Student: The target is an acylphosphatase from Hyphomicrobiales: MSDRSVHVVISGVVQGVGYRAWLSQLADAYELGGWVRNRLTGEVEAVLSGPSEVVAEVLRECHKGPRGARVSSVHVQESRHPVTSPFEVLDTN

The starting nanobody, numbered sequentially along its chain, is: QVQLQESGGGLVQAGGSLRLSCAASGTFDRIVKMGWYRQAPGKERELVAGILYGGTSYYADSVKGRFTISRDNAKNTVYLQMNSLKPEDTAVYYCAVRLLYPDYGRPRNHYWGQGTQVTVSS

In silico complex, binder last:
Amino acid sequence: MSDRSVHVVISGVVQGVGYRAWLSQLADAYELGGWVRNRLTGEVEAVLSGPSEVVAEVLRECHKGPRGARVSSVHVQESRHPVTSPFEVLDTN
Amino acid sequence: QVQLQESGGGLVQAGGSLRLSCAASGTFDRIVKMGWYRQAPGKERELVAGILYGGTSYYADSVKGRFTISRDNAKNTVYLQMNSLKPEDTAVYYCAVRLLYPDYGRPRNHYWGQGTQVTVSS
């Protein structure tokens, strides 16, 4: 069981639909570390850190998003900087 | 509110089988993560088995091949089938769940059961 940390950029109709709160609840329930924030350019940006199978499950959920979201892409980049719990919602940047 | 009801523990001879159940009730969207932990006297609580909403299961090395975790999403129930039991499996077994709610921002999503005793005699 190996840990994984990913940097994620989520594009589409993803702001103003509760995406950050939804992802925060999901990540907390799965016991992932990391954070989520809106980008000024319209994307949702996140870091997800934890067991690789759990990160994979949450990434699958990110393609769906909350009700009202329309996700067009989920860009995933591996990261060397794990972030421990708790999962945080950061200011828009 | 969320309640967990555990059942299925007891006394069994080595080589025997038991099936533990844990049913969750209350208001929530789904159980994203369910698992069983155990604690023997004088030892730390340890993971036995877990199962994710998507169906991925995982096991402690000490129980692989002998224990099987499963879930019934319609009943919000997780099961642990324990075969080929050994005296070293003797412990209090705890169900634990992690929940997703229909509305976001709920603060508490982690619940433990009261524990059920499993005793394996030689």

Tutor: Every structure and outcome here is a computed prediction, not a measurement.

Student: The first variant makes the binder substitutions Lys33→Arg in CDR1, Tyr53→Glu in CDR2 and Leu100→Val in CDR3. Lys33 rests on target Tyr30 and forms a salt bridge with Glu31. Tyr53 grazes target Tyr30, Glu57 and Glu61, and Leu100 lies against target Gln25 and Leu26. What happens?

Tutor: It ranks lower, so the starting design remains the reference. No reliable pose emerges, and no single substitution can be blamed.

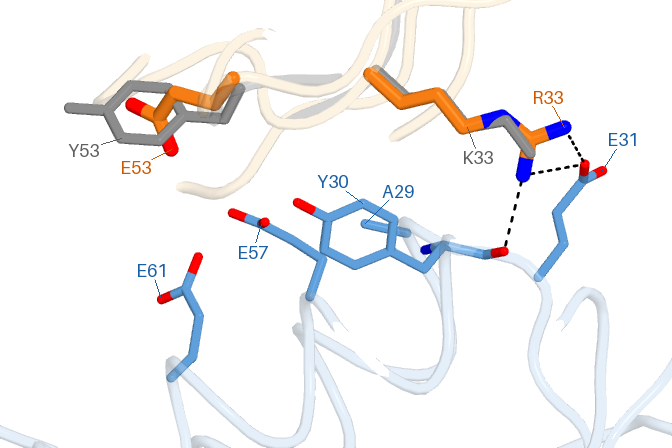
Lys33→Arg and Tyr53→Glu near target Tyr30, Glu31, Glu57 and Glu61, with old side chains gray, new ones orange and target residues blue. The close-ups each come from a single predicted structure, whose polar contacts are dashed; the description keeps to bonds found in a majority of the models.

Student: What about Arg30→Ser with Tyr104→Ile? In CDR1, Arg30 pairs with target Glu61, while in CDR3, Tyr104 sits against target Ala21 and Trp22.

Tutor: Predicted binding is weaker, and the placement is uncertain. Serine cannot form the salt bridge and isoleucine offers less flat surface than tyrosine, so either may matter.

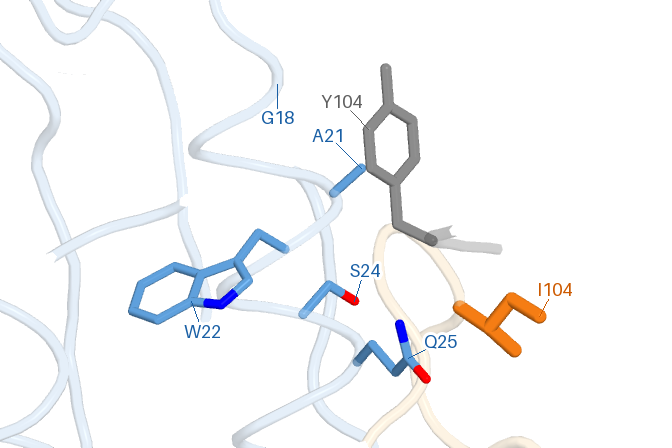
Tyr104→Ile, overlaid on the earlier pose, near target Ala21 and Trp22.

Student: And Arg30→Tyr with Arg98→Val? Arg30 has its bridge to target Glu61. Arg98, in CDR3, hydrogen-bonds to the backbone of target Asp28, touches Ala29 and pairs with Glu31.

Tutor: Predicted affinity decreases, again without a dependable pose. Removing positive charges that face acidic residues is a plausible cause.

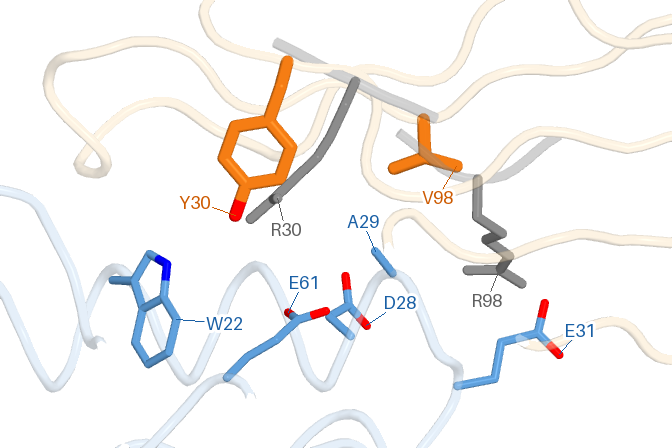
Arg98→Val and Arg30→Tyr with target Asp28, Ala29, Glu31 and Glu61.

Student: Next are Leu100→Val and Tyr101→Phe in CDR3. Leu100 contacts target Gln25 and Leu26, and Tyr101 makes a backbone hydrogen bond to Gln25.

Tutor: Predicted affinity is higher, and this becomes the reference. Val100 touches the same residues, and Phe101 keeps the backbone bond, which needs no hydroxyl. Trimmer side chains may fit this helix better, but the contacts don't explain the gain or say which substitution supplies it.

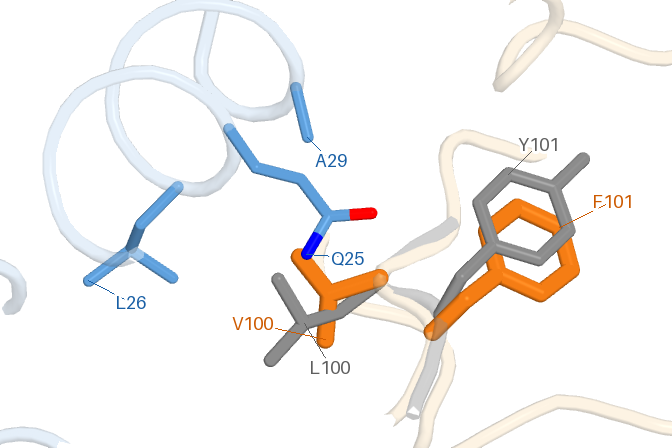
Leu100→Val and Tyr101→Phe beside target Gln25, Leu26 and Ala29.

Student: What does Asn109→Thr do in CDR3? The asparagine hydrogen-bonds to target Asp28 and touches Ala29.

Tutor: The variant ranks higher, so Thr109 joins Val100 and Phe101 in the reference. Threonine makes no lasting target contact. Binder Arg98, however, gains a hydrogen bond to the backbone of target Ala29 while losing its bridge to Glu31. The benefit may be indirect, through how the loop settles.

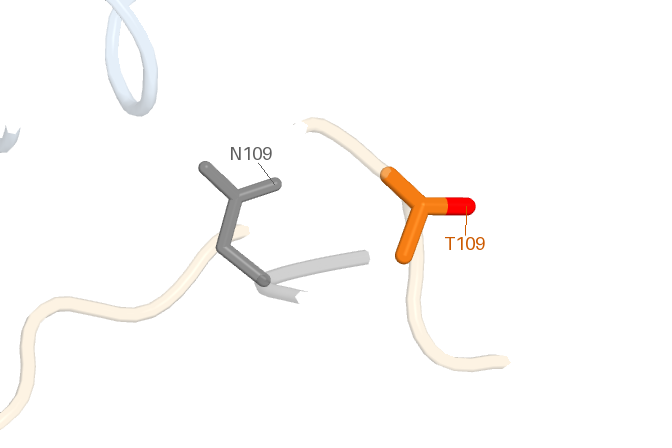
Asn109→Thr, with the old binder overlaid on the new pose.

Student: Suppose Phe101→Tyr comes with Arg108→Phe. Phe101 has its backbone bond to target Gln25. Arg108, also in CDR3, lies against target Asp28, forms a salt bridge with it and hydrogen-bonds to the backbone of Phe87.

Tutor: Predicted affinity is lower. Tyr101 retains the backbone bond, but Phe108 has no stable contact. Losing arginine's polar interactions is the likelier cause, though it isn't isolated here.

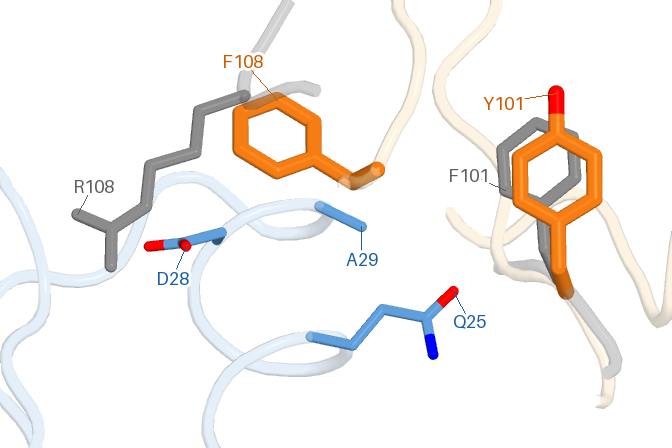
Arg108→Phe and Phe101→Tyr near target Gln25, Asp28 and Ala29, with the old binder overlaid on the new pose.

Student: How about Thr56→Ile and Ser57→Thr in CDR2? Thr56 touches target Glu53, and Ser57 has no regular partner.

Tutor: That pair ranks lower. Ile56 still touches target Glu53, and Thr57 stays unengaged. A purely hydrocarbon side chain may be a poorer neighbor for a carboxylate than threonine is.

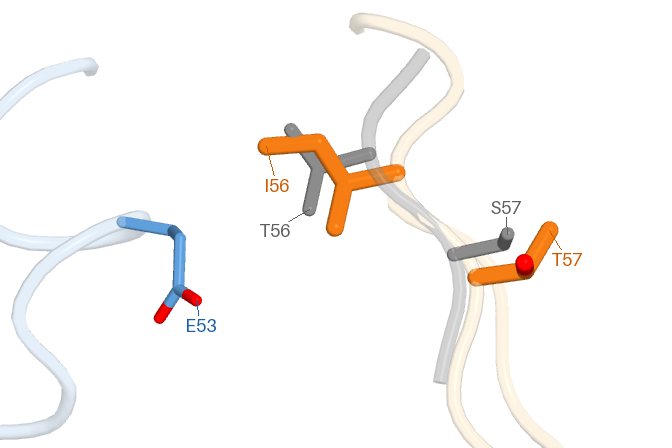
Thr56→Ile and Ser57→Thr near target Glu53.

Student: Now take Ile31→Val in CDR1 with Leu99→Val and Arg106→Val in CDR3. Ile31 has no steady contact, Leu99 brushes target Ala29, and Arg106 rests on target Gln25.

Tutor: Predicted binding weakens. Val31 stays off the target, Val99 only skims it, and Val106 loses contact. Binder Arg98 also trades its bond to the target Ala29 backbone for the Glu31 bridge. The shorter reach at 106 could contribute, as could a shifted loop.

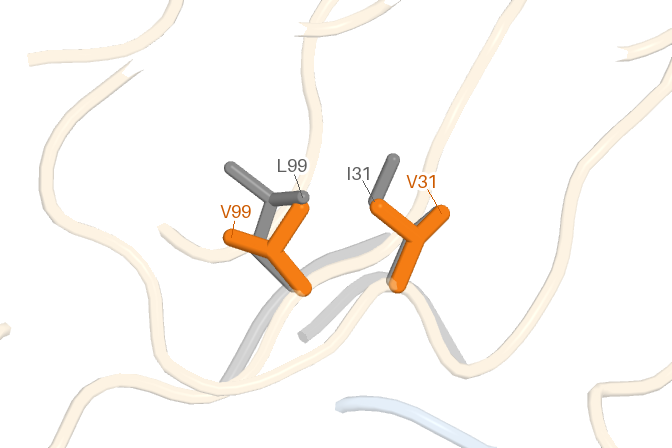
Leu99→Val and Ile31→Val in the binder.

Student: What of Lys33→Arg, Leu99→Val and His110→Lys? Lys33 contacts target Tyr30 and pairs with Glu31. In CDR3, Leu99 and His110 just reach target Ala29 and Glu31, respectively.

Tutor: Predicted affinity drops sharply. Arg33 keeps lysine's contacts and adds a hydrogen bond to the target Tyr30 backbone, while Val99 and Lys110 remain marginal. But binder Arg98 loses its bonds to the backbone of target Asp28 and Ala29. The new interactions may come at the expense of better ones.

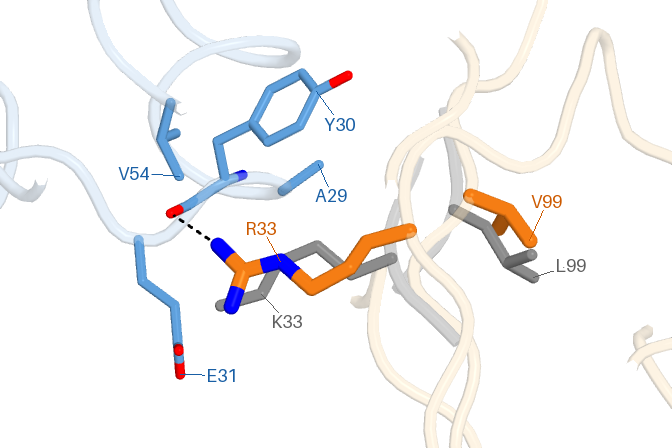
Lys33→Arg and Leu99→Val near target Ala29, Tyr30 and Glu31.

Student: And Arg30→Lys, Thr56→Ile and Gly105→Leu? Arg30 pairs with target Glu61, Thr56 touches target Glu53, and Gly105 in CDR3 grazes target Gln25.

Tutor: This ranks below the reference. Each new residue keeps its predecessor's contact, including the salt bridge at Lys30, so the contacts leave the decline unexplained.

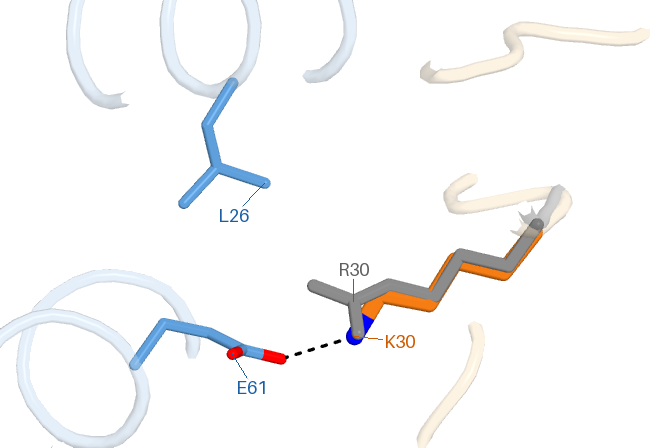
Arg30→Lys with target Leu26 and Glu61.

Student: What if Ile31→Val accompanies Lys33→Arg? Ile31 is unengaged, and Lys33 meets target Tyr30 and Glu31.

Tutor: Predicted binding is much weaker. Val31 finds no partner, Arg33 again bonds to the target Tyr30 backbone, and binder Arg98 again loses its backbone partners. That repetition suggests the bulkier arginine disturbs the fit.

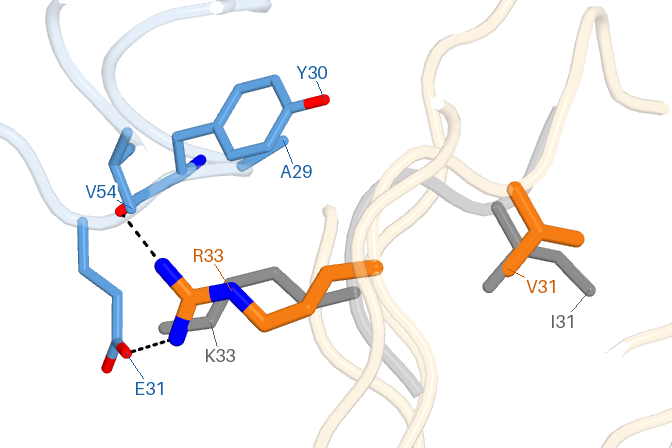
Lys33→Arg and Ile31→Val near target Ala29, Tyr30 and Glu31.

Student: Consider Thr56→Ile, Ser57→Thr and Arg106→Val. Thr56 and Arg106 touch target Glu53 and Gln25, respectively, while Ser57 has no steady contact.

Tutor: Predicted affinity decreases. Ile56 stays on target Glu53, neither Thr57 nor Val106 engages, and binder Gly54 loses its backbone hydrogen bond to target Glu57. A looser hold by both loops may be responsible.

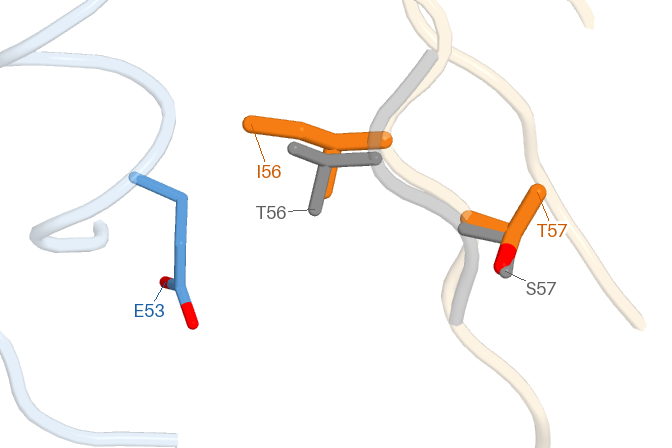
Thr56→Ile and Ser57→Thr beside target Glu53.

Student: How do Tyr58→Val, Arg98→Phe and Arg106→Gln fare? Tyr58 in CDR2 lies against target Met1. Arg98 bonds to the backbone of target Asp28 and Ala29 and touches Glu31, and Arg106 touches target Gln25.

Tutor: They rank far lower, with no trustworthy pose. Phenylalanine's side chain cannot donate hydrogen bonds, making position 98 a suspect, but the other substitutions also remove contacting residues.

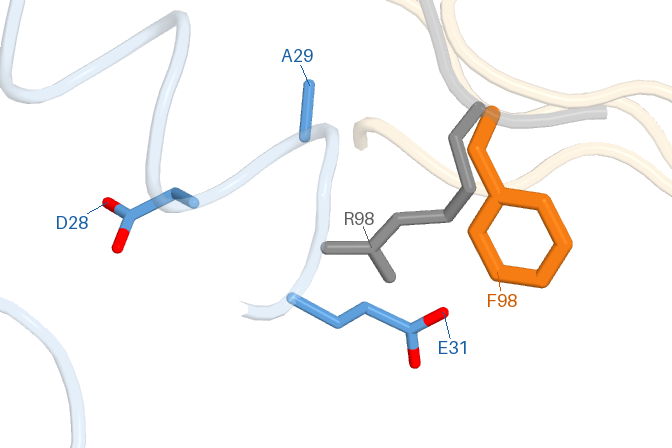
Arg98→Phe, overlaid on the earlier pose, near target Asp28, Ala29 and Glu31.

Student: What about Thr56→Ile alone, where threonine touches target Glu53?

Tutor: Predicted affinity is lower. Isoleucine keeps that contact. Binder Arg98 swaps its backbone bonds for the bridge to target Glu31, while binder Tyr104 and Thr109 gain hydrogen bonds to target Gln25 and Asp28. This substitution is costly by itself, perhaps because it puts a nonpolar group beside a charge.

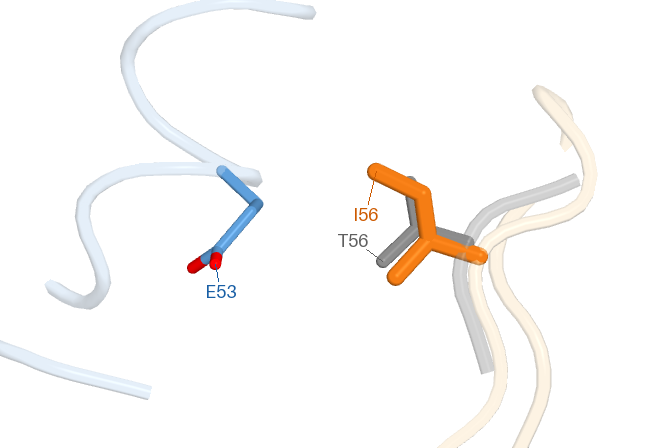
Thr56→Ile next to target Glu53.

Student: And Arg108→Tyr alone? The arginine pairs with target Asp28 and bonds to the Phe87 backbone.

Tutor: Predicted binding is far weaker. Tyr108, like phenylalanine earlier, makes no lasting contact. This site seems to need a long, positive hydrogen-bond donor, which neither aromatic ring provides.

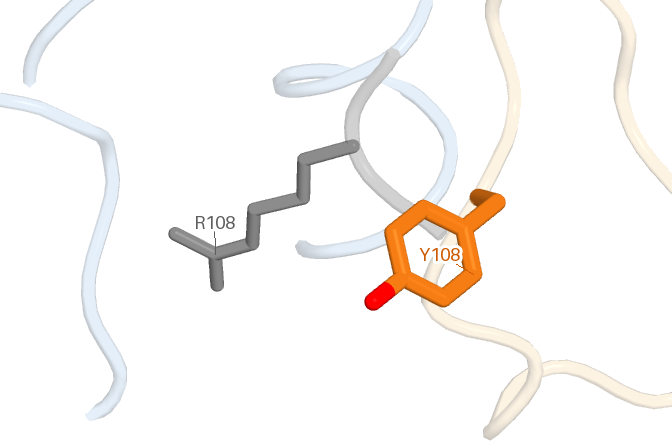
Arg108→Tyr, with the old binder overlaid on the new pose.

Student: What does Tyr53→Glu do by itself? In the reference, that tyrosine skims target Tyr30 and Glu57.

Tutor: It ranks lower. The new glutamate sits near target Glu57 and Glu61, and binder Gly54 loses its bond to Glu57. Binder Arg98 loses its backbone bonds too, despite new contacts elsewhere in CDR3. Repulsion between like charges is a likely cause in this setting.

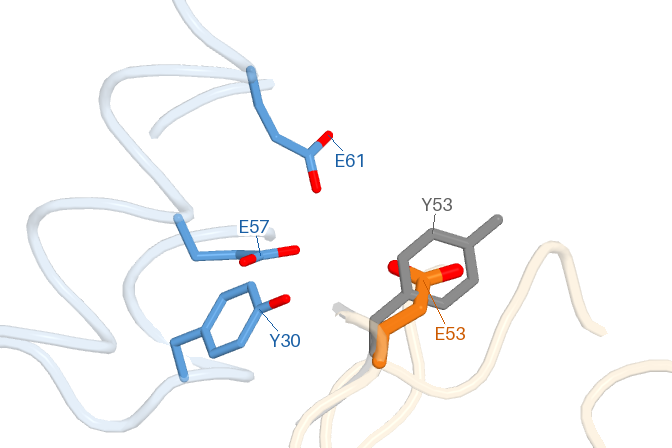
Tyr53→Glu with target Tyr30, Glu57 and Glu61.

Student: Then Val32→Phe, Lys33→Phe and Tyr104→Trp? Val32 in CDR1 rests on target Ala29 and Tyr30, Lys33 meets target Tyr30 and Glu31, and Tyr104 covers target Ala21 and Trp22.

Tutor: Predicted affinity falls steeply, and no convincing pose forms. Larger rings may crowd these sites, and the lysine's charge is gone, but the effects can't be separated.

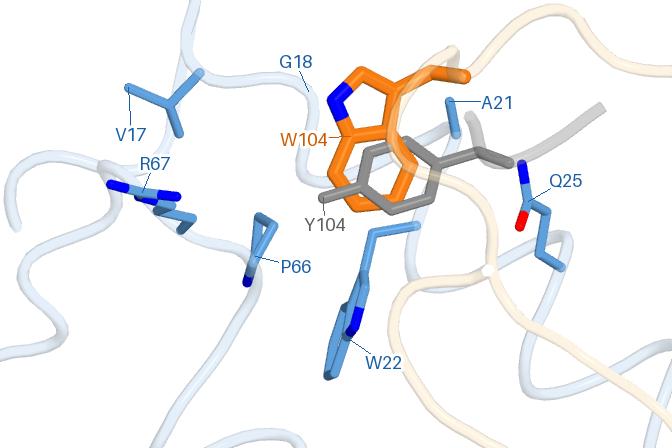
Tyr104→Trp near target Gly18, Ala21, Trp22 and Gln25.

Student: What about Lys33→Arg alone, replacing the lysine on target Tyr30 and Glu31?

Tutor: It ranks far lower, and its pose is unreliable. Since the charge is preserved, the site apparently depends on lysine's slimmer shape. This substitution could account for much of the loss in the earlier variants carrying it.

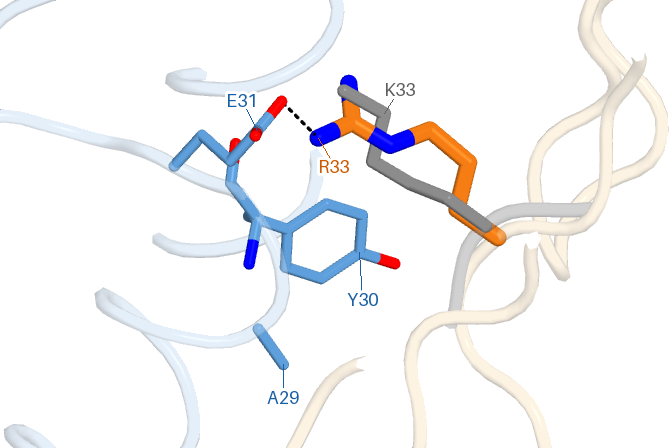
Lys33→Arg beside target Ala29, Tyr30 and Glu31.

Student: And Tyr53→Glu with Ser57→Thr and Gly105→Ser? Tyr53 brushes target Tyr30 and Glu57, Ser57 has no steady partner, and Gly105 grazes target Gln25.

Tutor: Predicted affinity increases, making this the reference. Binder Glu53 is still near target Glu61 but no longer close to Glu57, and binder Gly54 keeps its bond. Thr57 stays unengaged, and Ser105 only skims target Gln25. Binder Arg106 gains a salt bridge with target Asp28, and Arg98 regains the Glu31 bridge while keeping its backbone bonds. Serine may steady CDR3, offsetting a glutamate that hurts alone, but no variant isolates it.

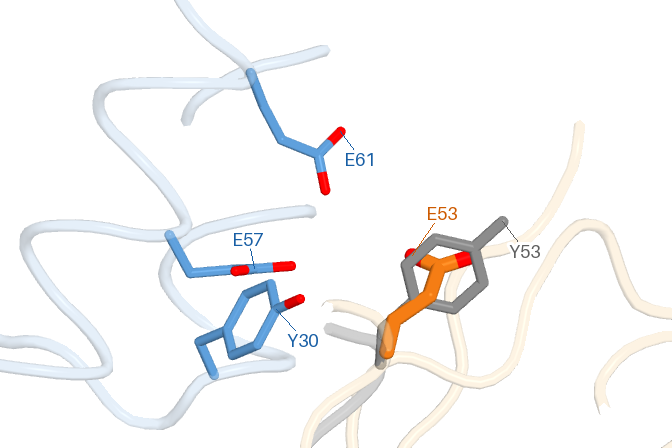
Tyr53→Glu near target Tyr30, Glu57 and Glu61.

Student: Which design is best overall?

Tutor: That last one, which ranks far above the start and has a confidently predicted interface. It carries Tyr53→Glu, Ser57→Thr, Leu100→Val, Tyr101→Phe, Gly105→Ser and Asn109→Thr: QVQLQESGGGLVQAGGSLRLSCAASGTFDRIVKMGWYRQAPGKERELVAGILEGGTTYYADSVKGRFTISRDNAKNTVYLQMNSLKPEDTAVYYCAVRLVFPDYSRPRTHYWGQGTQVTVSS

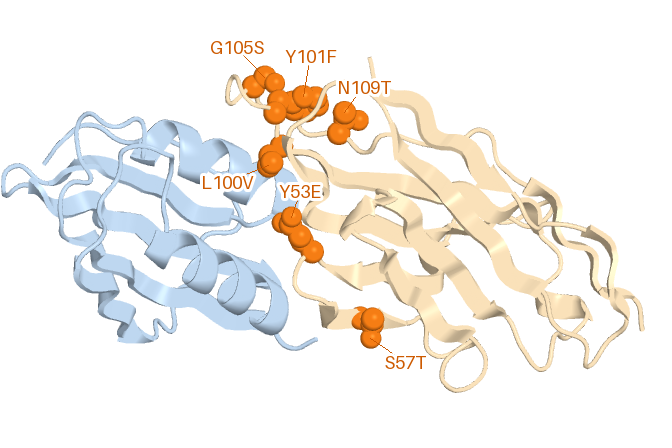
The final complex, with the target pale blue, the binder pale orange and side chains that differ from the start as orange spheres.

Student: So what does this target want from a binder?

Tutor: The predictions favor positive side chains facing its acidic residues. The clearest cases are binder Lys33 at target Tyr30 and Glu31, and binder Arg108 at target Asp28 and the Phe87 backbone. Binder Arg30, Arg98 and Arg106 also pair with target Glu61, Glu31 and Asp28, respectively, though none is changed alone. Arg98's bonds to the target backbone look more telling than its salt bridge, which appears in higher- and lower-ranking variants alike.

Against the target's helices, the favored design places compact nonpolar residues: Val32 on target Ala29 and Tyr30, Leu52 on target Tyr30 and Val54, and Val100 on target Gln25 and Leu26. Binder Tyr104 covers target Ala21 and Trp22, Gly54 and Phe101 supply backbone hydrogen bonds, and small, polar Thr56 suits target Glu53.

In the binder, the predictions argue against arginine at 33, aromatic rings at 108, isoleucine at 56 and glutamate at 53 introduced on its own.